# Mutating a minibinder against a DUF86 domain-containing protein

The target, a DUF86 domain-containing protein from Candidatus Nomurabacteria: MDILKTKIKLISENLPELKNTLPNSFEEFQRNSIFRSASERYFQLIVDSIIDCNQILIEQNNLEVGETYLKTFTNLIGKSIFPDDLLKKLANCVSTRNAIVHRYENIQLKREFEDIHLFLPLIEEYLKIISGKYL

The starting design, a 65-residue minibinder: MKISKKTAILVLKIGLFEAGYRDEDVYDFVSEKYKKAEKEGKEPETEEDLLKLFEEVLKEYKKLQ

Predicted starting complex, target first:
Amino acid sequence: MDILKTKIKLISENLPELKNTLPNSFEEFQRNSIFRSASERYFQLIVDSIIDCNQILIEQNNLEVGETYLKTFTNLIGKSIFPDDLLKKLANCVSTRNAIVHRYENIQLKREFEDIHLFLPLIEEYLKIISGKYL
Amino acid sequence: MKISKKTAILVLKIGLFEAGYRDEDVYDFVSEKYKKAEKEGKEPETEEDLLKLFEEVLKEYKKLQ
């Protein structure tokens, strides 16, 4: 599907940019607002692309369409497209993405930093699986 | 790791945004300044190079306001 392949390629293109802009230390993440904002933008683009991929896969497989971004992950559980544990862990990125997009006053930068770093290998695994199946 | 054109332009735009410049022409201004550096073989390779370019871009943009 051209639309699905387009979304997969967006993840593939943006993941290196996230890794290149995301500081390796919390001190630098806190201090360097410009690179923090760049990494936040790439993280948002990646999560939104993953949500779009999940929605496309739900529709292509005639699965239950959920009303929330979280349900785009959970409604794929048990369908043998992705490991269930990957989907469960990666679903947590929605909370971090929402905190970034909505710019909650008093956002917890340390939690954000730690969460983005935690999600990196999960995003890599997701990309490897979906690329292998649909590209 | 070499900074991509996409990231350099994003960083320059974010920098002007944080300095209070949110005008419609910011993206075009930043893109033009990056293209000039690229044509002169002076594209930034490191974070330090990019921050130096940002300081020059910010100074030039302020003069036009």
């Amino acid at each position: 599907m051209d639309i699905l392949k387009t979304k997969i390629k967006l993840i593939s293109e943006n993941l290196p940019e996230l890794k290149n802009t995301l500081p390796n230390s919390f001190e630098e993440f806190q201090r360097n607002s410009i690179f923090r904002s760049a990494s936040e933008r790439y993280f948002q683009l990646i999560v939104d692309s993953i949500i779009d991929c999940n929605q496309i896969l739900i529709e292509q497989n005639n699965l239950e369409v959920g009303e929330t971004y979280l349900k785009t992950f959970t409604n794929l559980i048990g369908k043998s497209i992705f490991p269930d544990d990957l989907l469960k862990k990666l679903a947590n990125c929605v909370s971090t993405r929402n905190a970034i997009v909505h710019r909650y006053e008093n956002i917890q930068l340390k939690r954000e930093f730690e969460d983005i770093h935690l999600f990196l290998p999960l995003i890599e695994e997701y990309l490897k699986i979906i690329s292998g199946k649909y590209l | 790791m070499k900074i991509s054109k996409k990231t350099a332009i994003l960083v320059l735009k974010i920098g002007l945004f944080e300095a209070g410049y949110r005008d419609e022409d910011v993206y075009d201004f930043v893109s033009e300044k990056y293209k000039k550096a690229e044509k002169e073989g002076k594209e930034p390779e490191t974070e330090e190079d990019l921050l130096k370019l940002f300081e020059e871009v910010l100074k030039e943009y302020k003069k036009l306001q």

The site comprises the target's helical residues N14, E17, N20, T21, S33, I34, F35, S37, A38, R41 and Y42, plus N32 in a loop. Every structure and effect described here comes from computation, not measurement.

All mutations are in the binder. Each candidate is made from and compared with the reference, the best design so far. The first reference is the starting design, which has no reliably modelled position on the target.

## E47Q

What happens when a glutamate in helix 3 becomes glutamine?

Prediction: A gain, and E47Q enters the reference. The binder now takes a defined position, with Q47 resting against the target's F35. Glutamine keeps glutamate's length and polarity without its charge, which may be easier to accommodate beside an aromatic ring.

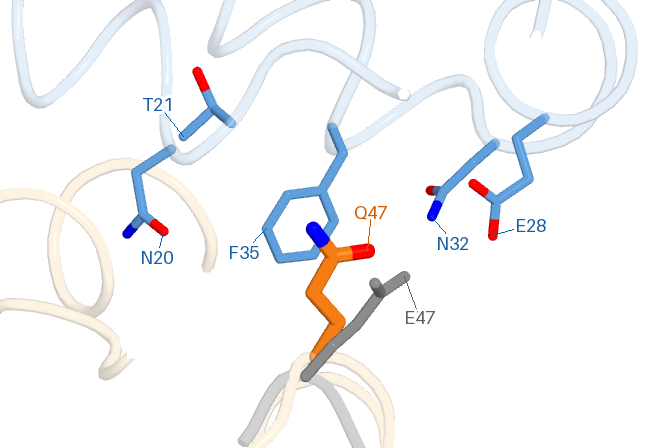
E47Q with the target's N20, T21, E28, N32 and F35, showing the old side chain in gray, the new in orange and target residues in blue. Here and below, any dashes link polar atoms that lie close in one sampled model; only those that persist from model to model count as bonds in the text.

## S4Q/K13Q/I14T

How does the binder respond to a glutamine in its opening loop, with a glutamine and a threonine in helix 1?

Prediction: The loss is large, and the reference stands. In the reference, S4 hydrogen-bonds to the target's E17, I14 lies against the target's I34, S37 and A38, and K13 has no lasting contact. The candidate cannot be placed with confidence. A smaller, polar threonine on that largely nonpolar patch is a plausible cause, though no mutation is isolated.

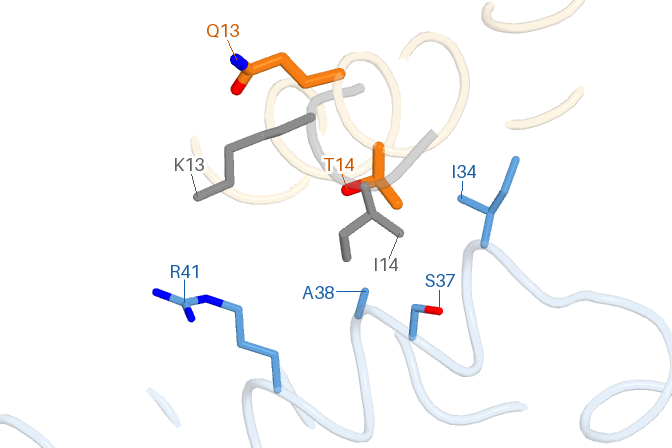
I14T and K13Q with the target's I34, S37, A38 and R41.

## Q47Y

What does an aromatic ring do at position 47 of helix 3?

Prediction: It brings a loss, so Q47 stays. Glutamine's contact with the target's F35 gives way to an uncertain binding mode. Two rings might be expected to pair well, but tyrosine may be too bulky or rigid for this spot.

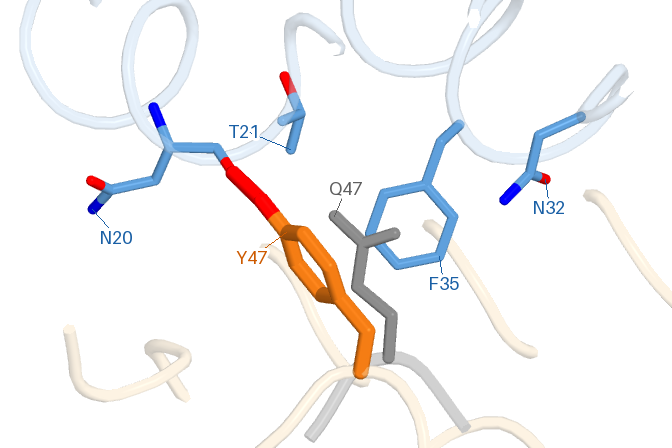
Q47Y with the target's N20, T21, N32 and F35.

## K2R

Does it matter which positive residue sits at position 2, in the opening loop?

Prediction: There is no real change, and K2 remains. The lysine takes part in a backbone hydrogen bond with the target's N20, whereas arginine only grazes that residue. The binder's L10 also picks up the target's R41. These shifts either cancel or matter little.

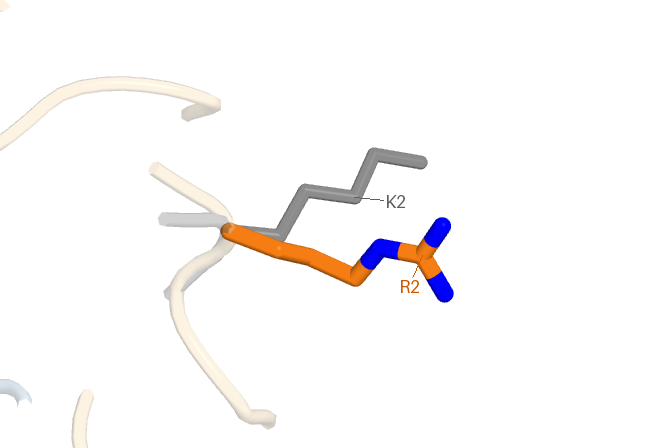
K2R, with no target residue near enough to draw.

## M1L/I14E/F17Y

What follows from leucine at the N-terminus, plus glutamate and tyrosine in helix 1?

Prediction: A large loss follows, and the candidate is dropped. Beforehand, M1 leans on the target's N20, I14 covers the target's I34, S37 and A38, and F17 has no stable partner. Afterwards the binder has no dependable placement. Burying a charge where isoleucine sat is likely costly, although the other mutations may contribute.

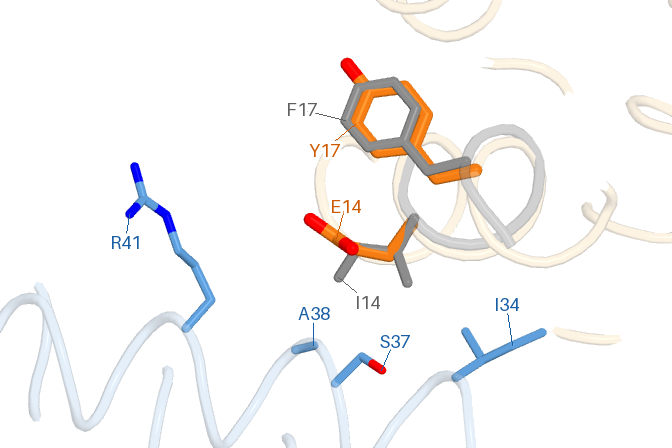
I14E and F17Y with the target's I34, S37, A38 and R41.

## Q47L

How does leucine compare with glutamine at position 47?

Prediction: Leucine gives a loss and is not kept. The reference's Q47 meets the target's F35, but with L47 the arrangement becomes uncertain. Since glutamate, tyrosine and leucine all trail glutamine, this position seems to want a flexible, neutral side chain that can hydrogen-bond.

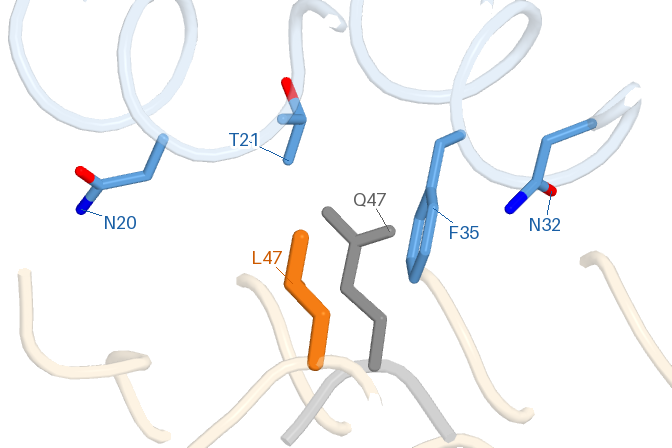
Q47L with the target's N20, T21, N32 and F35.

## T7V/F17Y/F54W

What is the effect of valine and tyrosine in helix 1, together with tryptophan in helix 3?

Prediction: The candidate suffers a large loss, leaving the reference as it is. The binder's T7 hydrogen-bonds to the target's E17 and Y42 and touches its T21. The binder's F54 sits against the target's I34, while F17 makes no consistent contact. No trustworthy binding mode survives the mutations. Valine has threonine's shape without its hydroxyl, so it cannot make those side-chain bonds, and tryptophan may crowd the interface. Either could be responsible, and F17Y is not cleared.

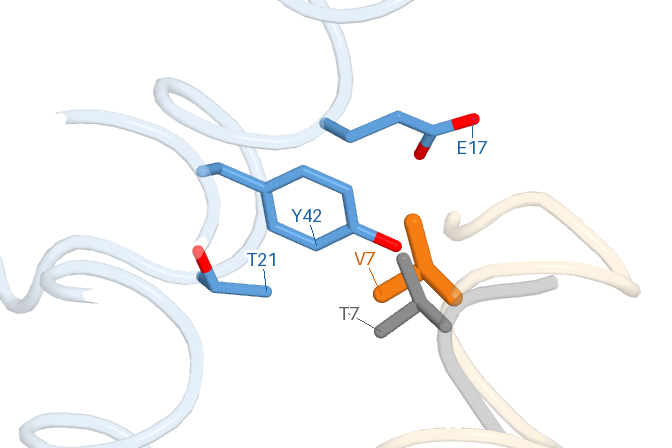
T7V with the target's E17, T21 and Y42.

## E18Q

What happens when a glutamate in helix 1 loses its charge?

Prediction: The result is a gain, and E18Q is carried forward. Both side chains hydrogen-bond to the target's S33 and S37 and lie against its S33 and I34. Glutamine adds a bond to the backbone of S33. A likely reason is that its amide can donate a hydrogen bond as well as accept one, whereas a carboxylate only accepts.

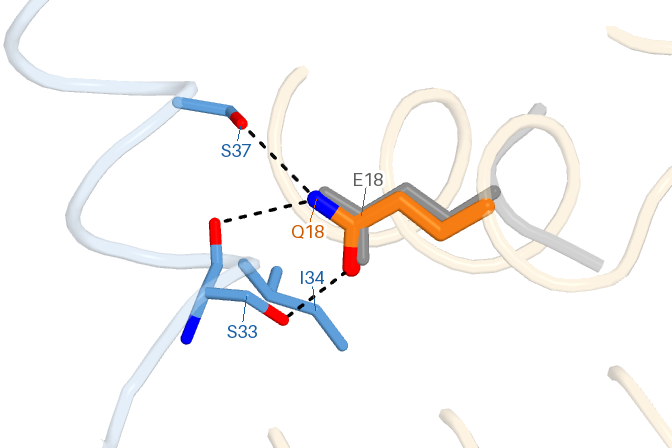
E18Q with the target's S33, I34 and S37.

## I14V/F54Y

How do two conservative mutations, in helices 1 and 3, fare together?

Prediction: They produce a loss, and neither is retained. V14 still reaches the target's I34 but no longer its S37 or A38, while Y54 meets I34 as F54 does. The contacts point to valine being too short to cover the patch, though a cost from tyrosine's hydroxyl cannot be excluded.

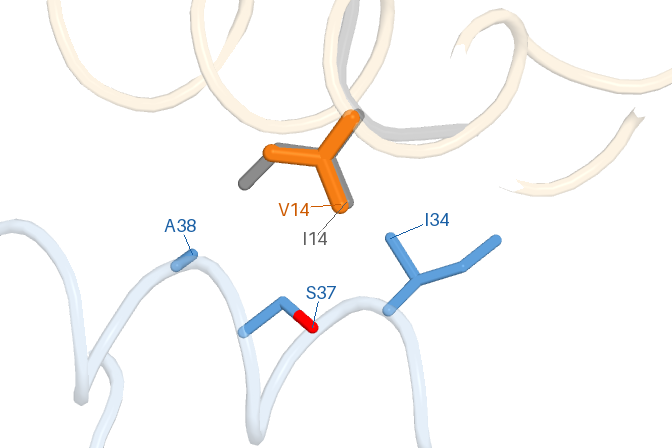
I14V with the target's I34, S37 and A38.

## M1N/L50V

What comes of a polar N-terminal residue and a smaller side chain in helix 3?

Prediction: A gain comes of it, and both mutations join the reference. N1 only brushes the target's N20, on which M1 rests, and V50 gives up L50's faint contact with the target's F35. Meanwhile, the backbone hydrogen bond between the binder's K2 and the target's N20, which comes and goes between models, is present again. With both mutated residues touching less, the contacts do not readily explain the gain.

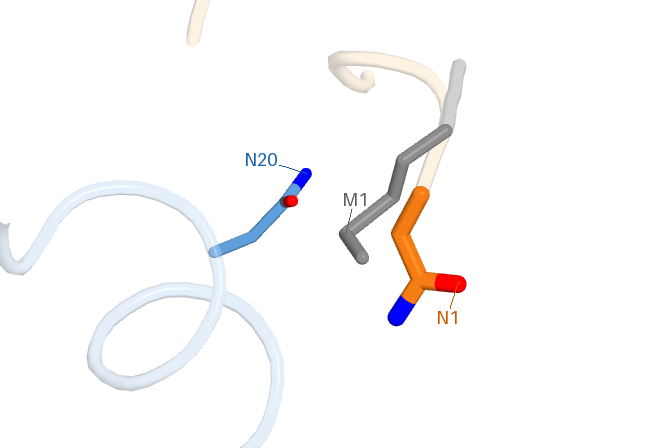
M1N with the target's N20.

## I14N/G15F/L51I

What if helix 1 takes an asparagine and a phenylalanine while a leucine in helix 3 becomes isoleucine?

Prediction: This is a large loss, and the reference holds. There, I14 spans the target's I34, S37 and A38, G15 just reaches I34, and L51 presses on the target's F35. The candidate has no well-defined position. Asparagine makes a nonpolar contact polar, phenylalanine may not fit in glycine's space, and isoleucine branches differently from leucine. Their effects cannot be separated.

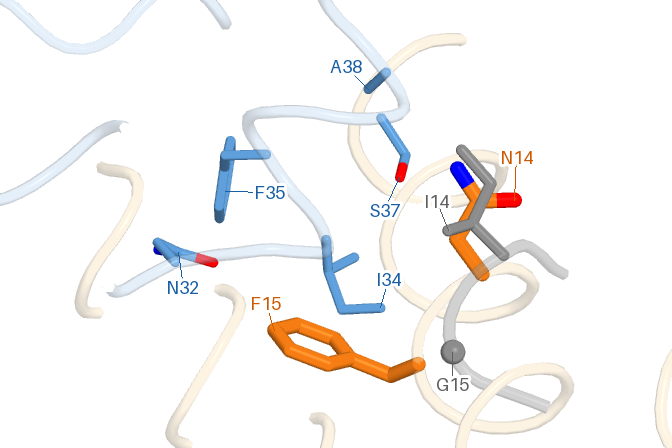
I14N and G15F with the target's N32, I34, F35, S37 and A38.

## L51G

What does removing the side chain at position 51 of helix 3 do?

Prediction: It causes a large loss, so L51 stays. Glycine cannot replace leucine's contact with the target's F35, and the binder's K2 also loses its backbone bond to the target's N20. This single mutation shows that L51 matters in the model, probably because it covers the aromatic ring. Glycine may also destabilize the helix.

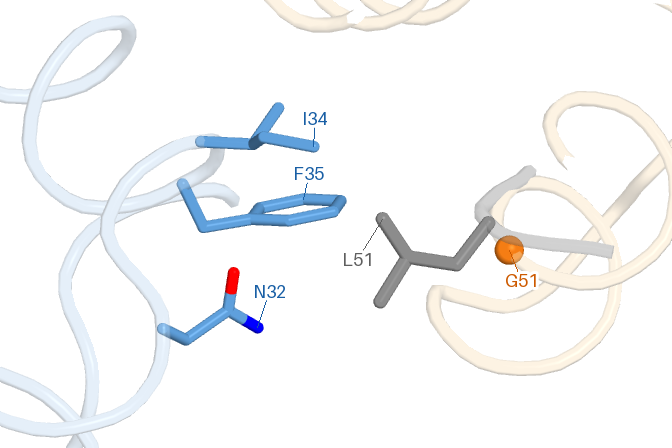
L51G with the target's N32, I34 and F35.

## G15V/Q18N

How does helix 1 respond when position 15 grows and position 18 shortens?

Prediction: The response is a large loss, and the candidate is set aside. V15 now sits against the target's I34, which G15 only skims. N18 loses glutamine's hydrogen bonds to the target's S33 and S37 and scarcely reaches I34.

The binder's V11 and F54 also leave the target's I34, and K2 loses its bond to the target's N20. Instead, the binder's I3, T7 and L10 gain contacts with the target's F35, T21 and R41, respectively. The binder appears to shift, perhaps because valine wedges it away or because asparagine is too short to anchor it.

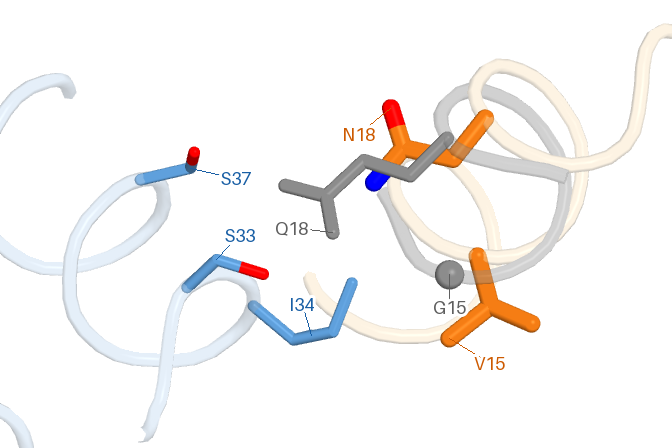
Q18N and G15V with the target's S33, I34 and S37.

## N1M/S4T/K6P

What results from methionine and threonine in the opening loop, with proline early in helix 1?

Prediction: A loss results, and the reference is unchanged. M1, like N1, is only in glancing contact with the target's N20. T4 keeps serine's hydrogen bond to the target's E17 and adds some packing there. P6, however, loses lysine's bond to the target's N14 and most of its contact with the target's Y42. Proline is the likeliest cause, although this candidate also reverses a mutation from an earlier gain.

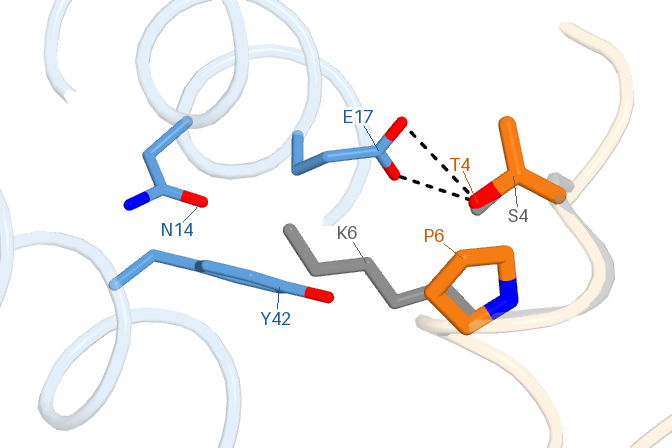
S4T and K6P with the target's N14, E17 and Y42.

## K2N

What happens when position 2 becomes short and neutral?

Prediction: The outcome is essentially level, and the reference keeps K2. The backbone hydrogen bond with the target's N20 fades to a light touch. Neither that bond nor lysine's charge appears to be essential.

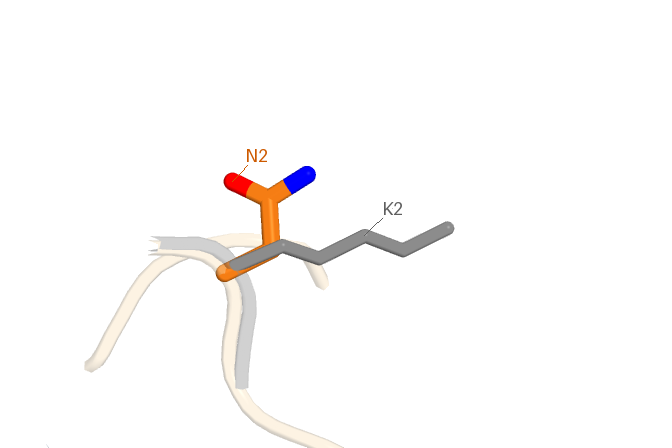
K2N, with no target residue within drawing range.

## K35E

What does a charge reversal in helix 2 do?

Prediction: It makes no appreciable difference and is not adopted. Neither lysine nor glutamate at the binder's position 35 engages the target, which probably explains the tolerance. The binder's L10 again picks up the target's R41 without evident benefit.

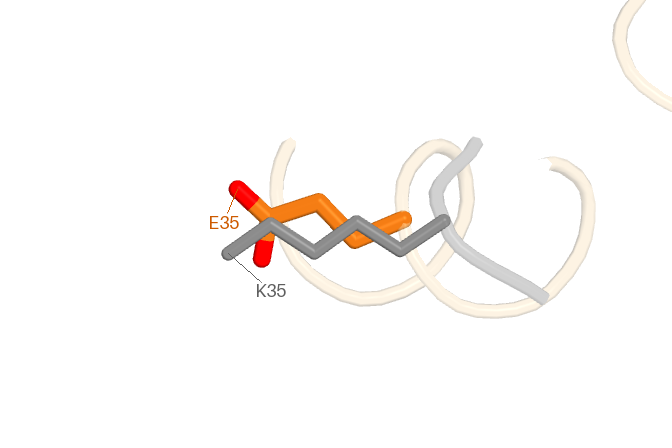
K35E, with no target residue close enough to show.

## K2F

How does an aromatic side chain fare at position 2?

Prediction: Neither gain nor loss emerges, and K2 stays. F2 preserves the backbone hydrogen bond with the target's N20. Lysine, arginine, asparagine and phenylalanine all perform similarly, suggesting that this side chain contributes little.

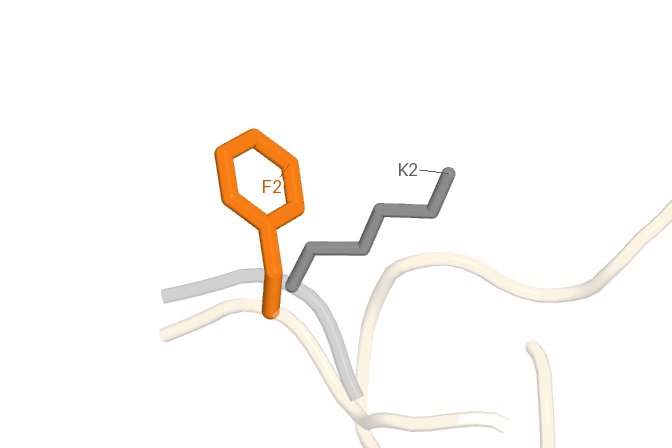
K2F, with no target residue near enough to appear.

## K2N/F17N/Y27L

What if asparagine at position 2 comes with the replacement of aromatic residues in helices 1 and 2?

Prediction: The combination yields a gain and becomes the reference. N2 trades lysine's backbone bond with the target's N20 for a slight touch, and the binder's positions 17 and 27 have no persistent target contact before or after. The binder's L10 gains the target's R41, but it also does so in candidates that show no gain, so the contacts offer little explanation. Since K2N alone is neutral, the benefit probably involves F17N or Y27L, perhaps through the binder's own fold.

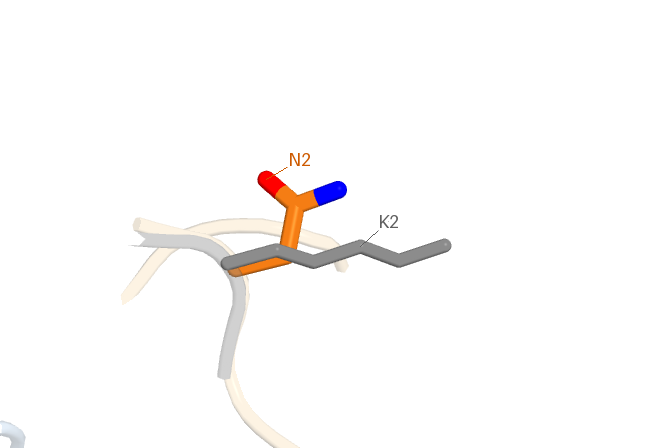
K2N, with no target residue in range to draw.

## V11A/E43A/E45K

What follows from a smaller residue in helix 1 and the replacement of two glutamates in the loop before helix 3?

Prediction: These mutations deliver a gain, and all are kept. A11 retains valine's contact with the target's F35 but lets go of its I34. The binder's positions 43 and 45 remain out of regular contact. Elsewhere, the binder's Q47 gains a hydrogen bond to the target's N32, and V50 now rests on the target's F35. Alanine at position 11 may let helix 3 settle closer, or the less negative loop may help, but no mutation can be credited alone.

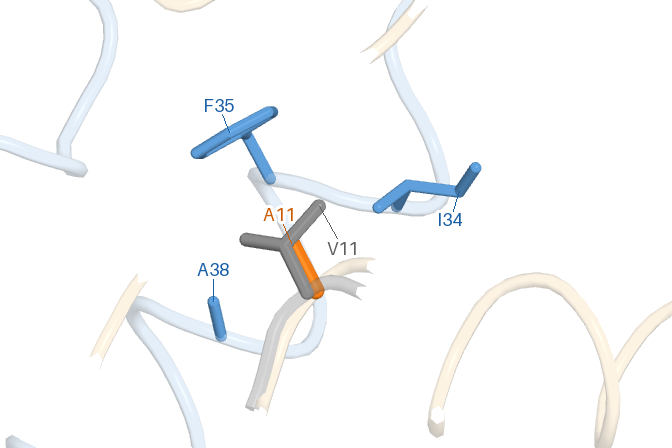
V11A with the target's I34, F35 and A38.

## The final design

This last reference is the best design overall, with a confidently modelled interface and a large predicted gain over the start. It carries M1N/K2N/V11A/F17N/E18Q/Y27L/E43A/E45K/E47Q/L50V.

Final sequence: NNISKKTAILALKIGLNQAGYRDEDVLDFVSEKYKKAEKEGKAPKTQEDVLKLFEEVLKEYKKLQ

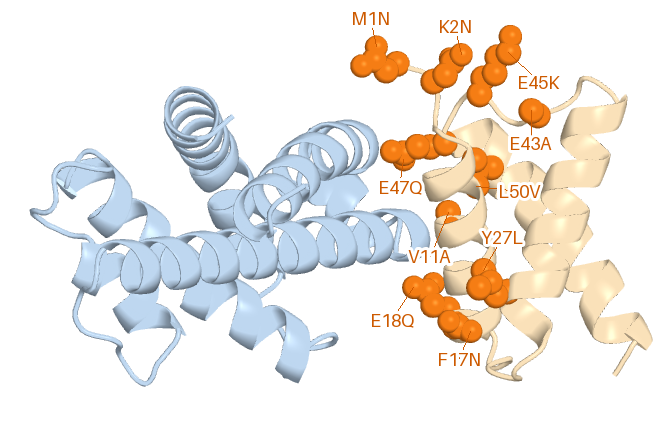
The whole final complex, with the target in pale blue, the binder in pale orange and side chains that differ from the start as orange spheres.

## What this target wants from a binder

The predictions favor a nonpolar core, supplied by helices 1 and 3, around the target's I34, F35 and A38. The binder's I14 spans the target's I34, S37 and A38, and its L51 covers I34 and F35. The binder's A11 and V50 add to the cover on F35, its F54 meets I34, and its L10 lies on A38 and Y42. L51 has the most direct support. Every candidate that replaces I14 also loses, though always with other mutations present.

Beside this core, the predictions favor neutral glutamines, each supported by a single mutation. The binder's Q18 hydrogen-bonds to the target's S33 and S37. The binder's Q47 rests on the target's F35 and bonds to its N32 and to the backbone of its N20 and T21.

At the start of helix 1, the model favors keeping hydrogen-bond donors, although these positions are never tested singly. The binder's S4 and T7 offer hydroxyls to the target's E17, T7 also bonds to the target's Y42, and the binder's K6 reaches the target's N14.

On the binder, the predictions argue against glycine at 51, glutamate at 18 or 47, and tyrosine or leucine at 47. With less certainty, they discourage shorter or polar residues at 14, bulk at 15, asparagine at 18, proline at 6 and loss of the hydroxyl at 7. The binder's positions 2 and 35 tolerate every mutation tried there singly.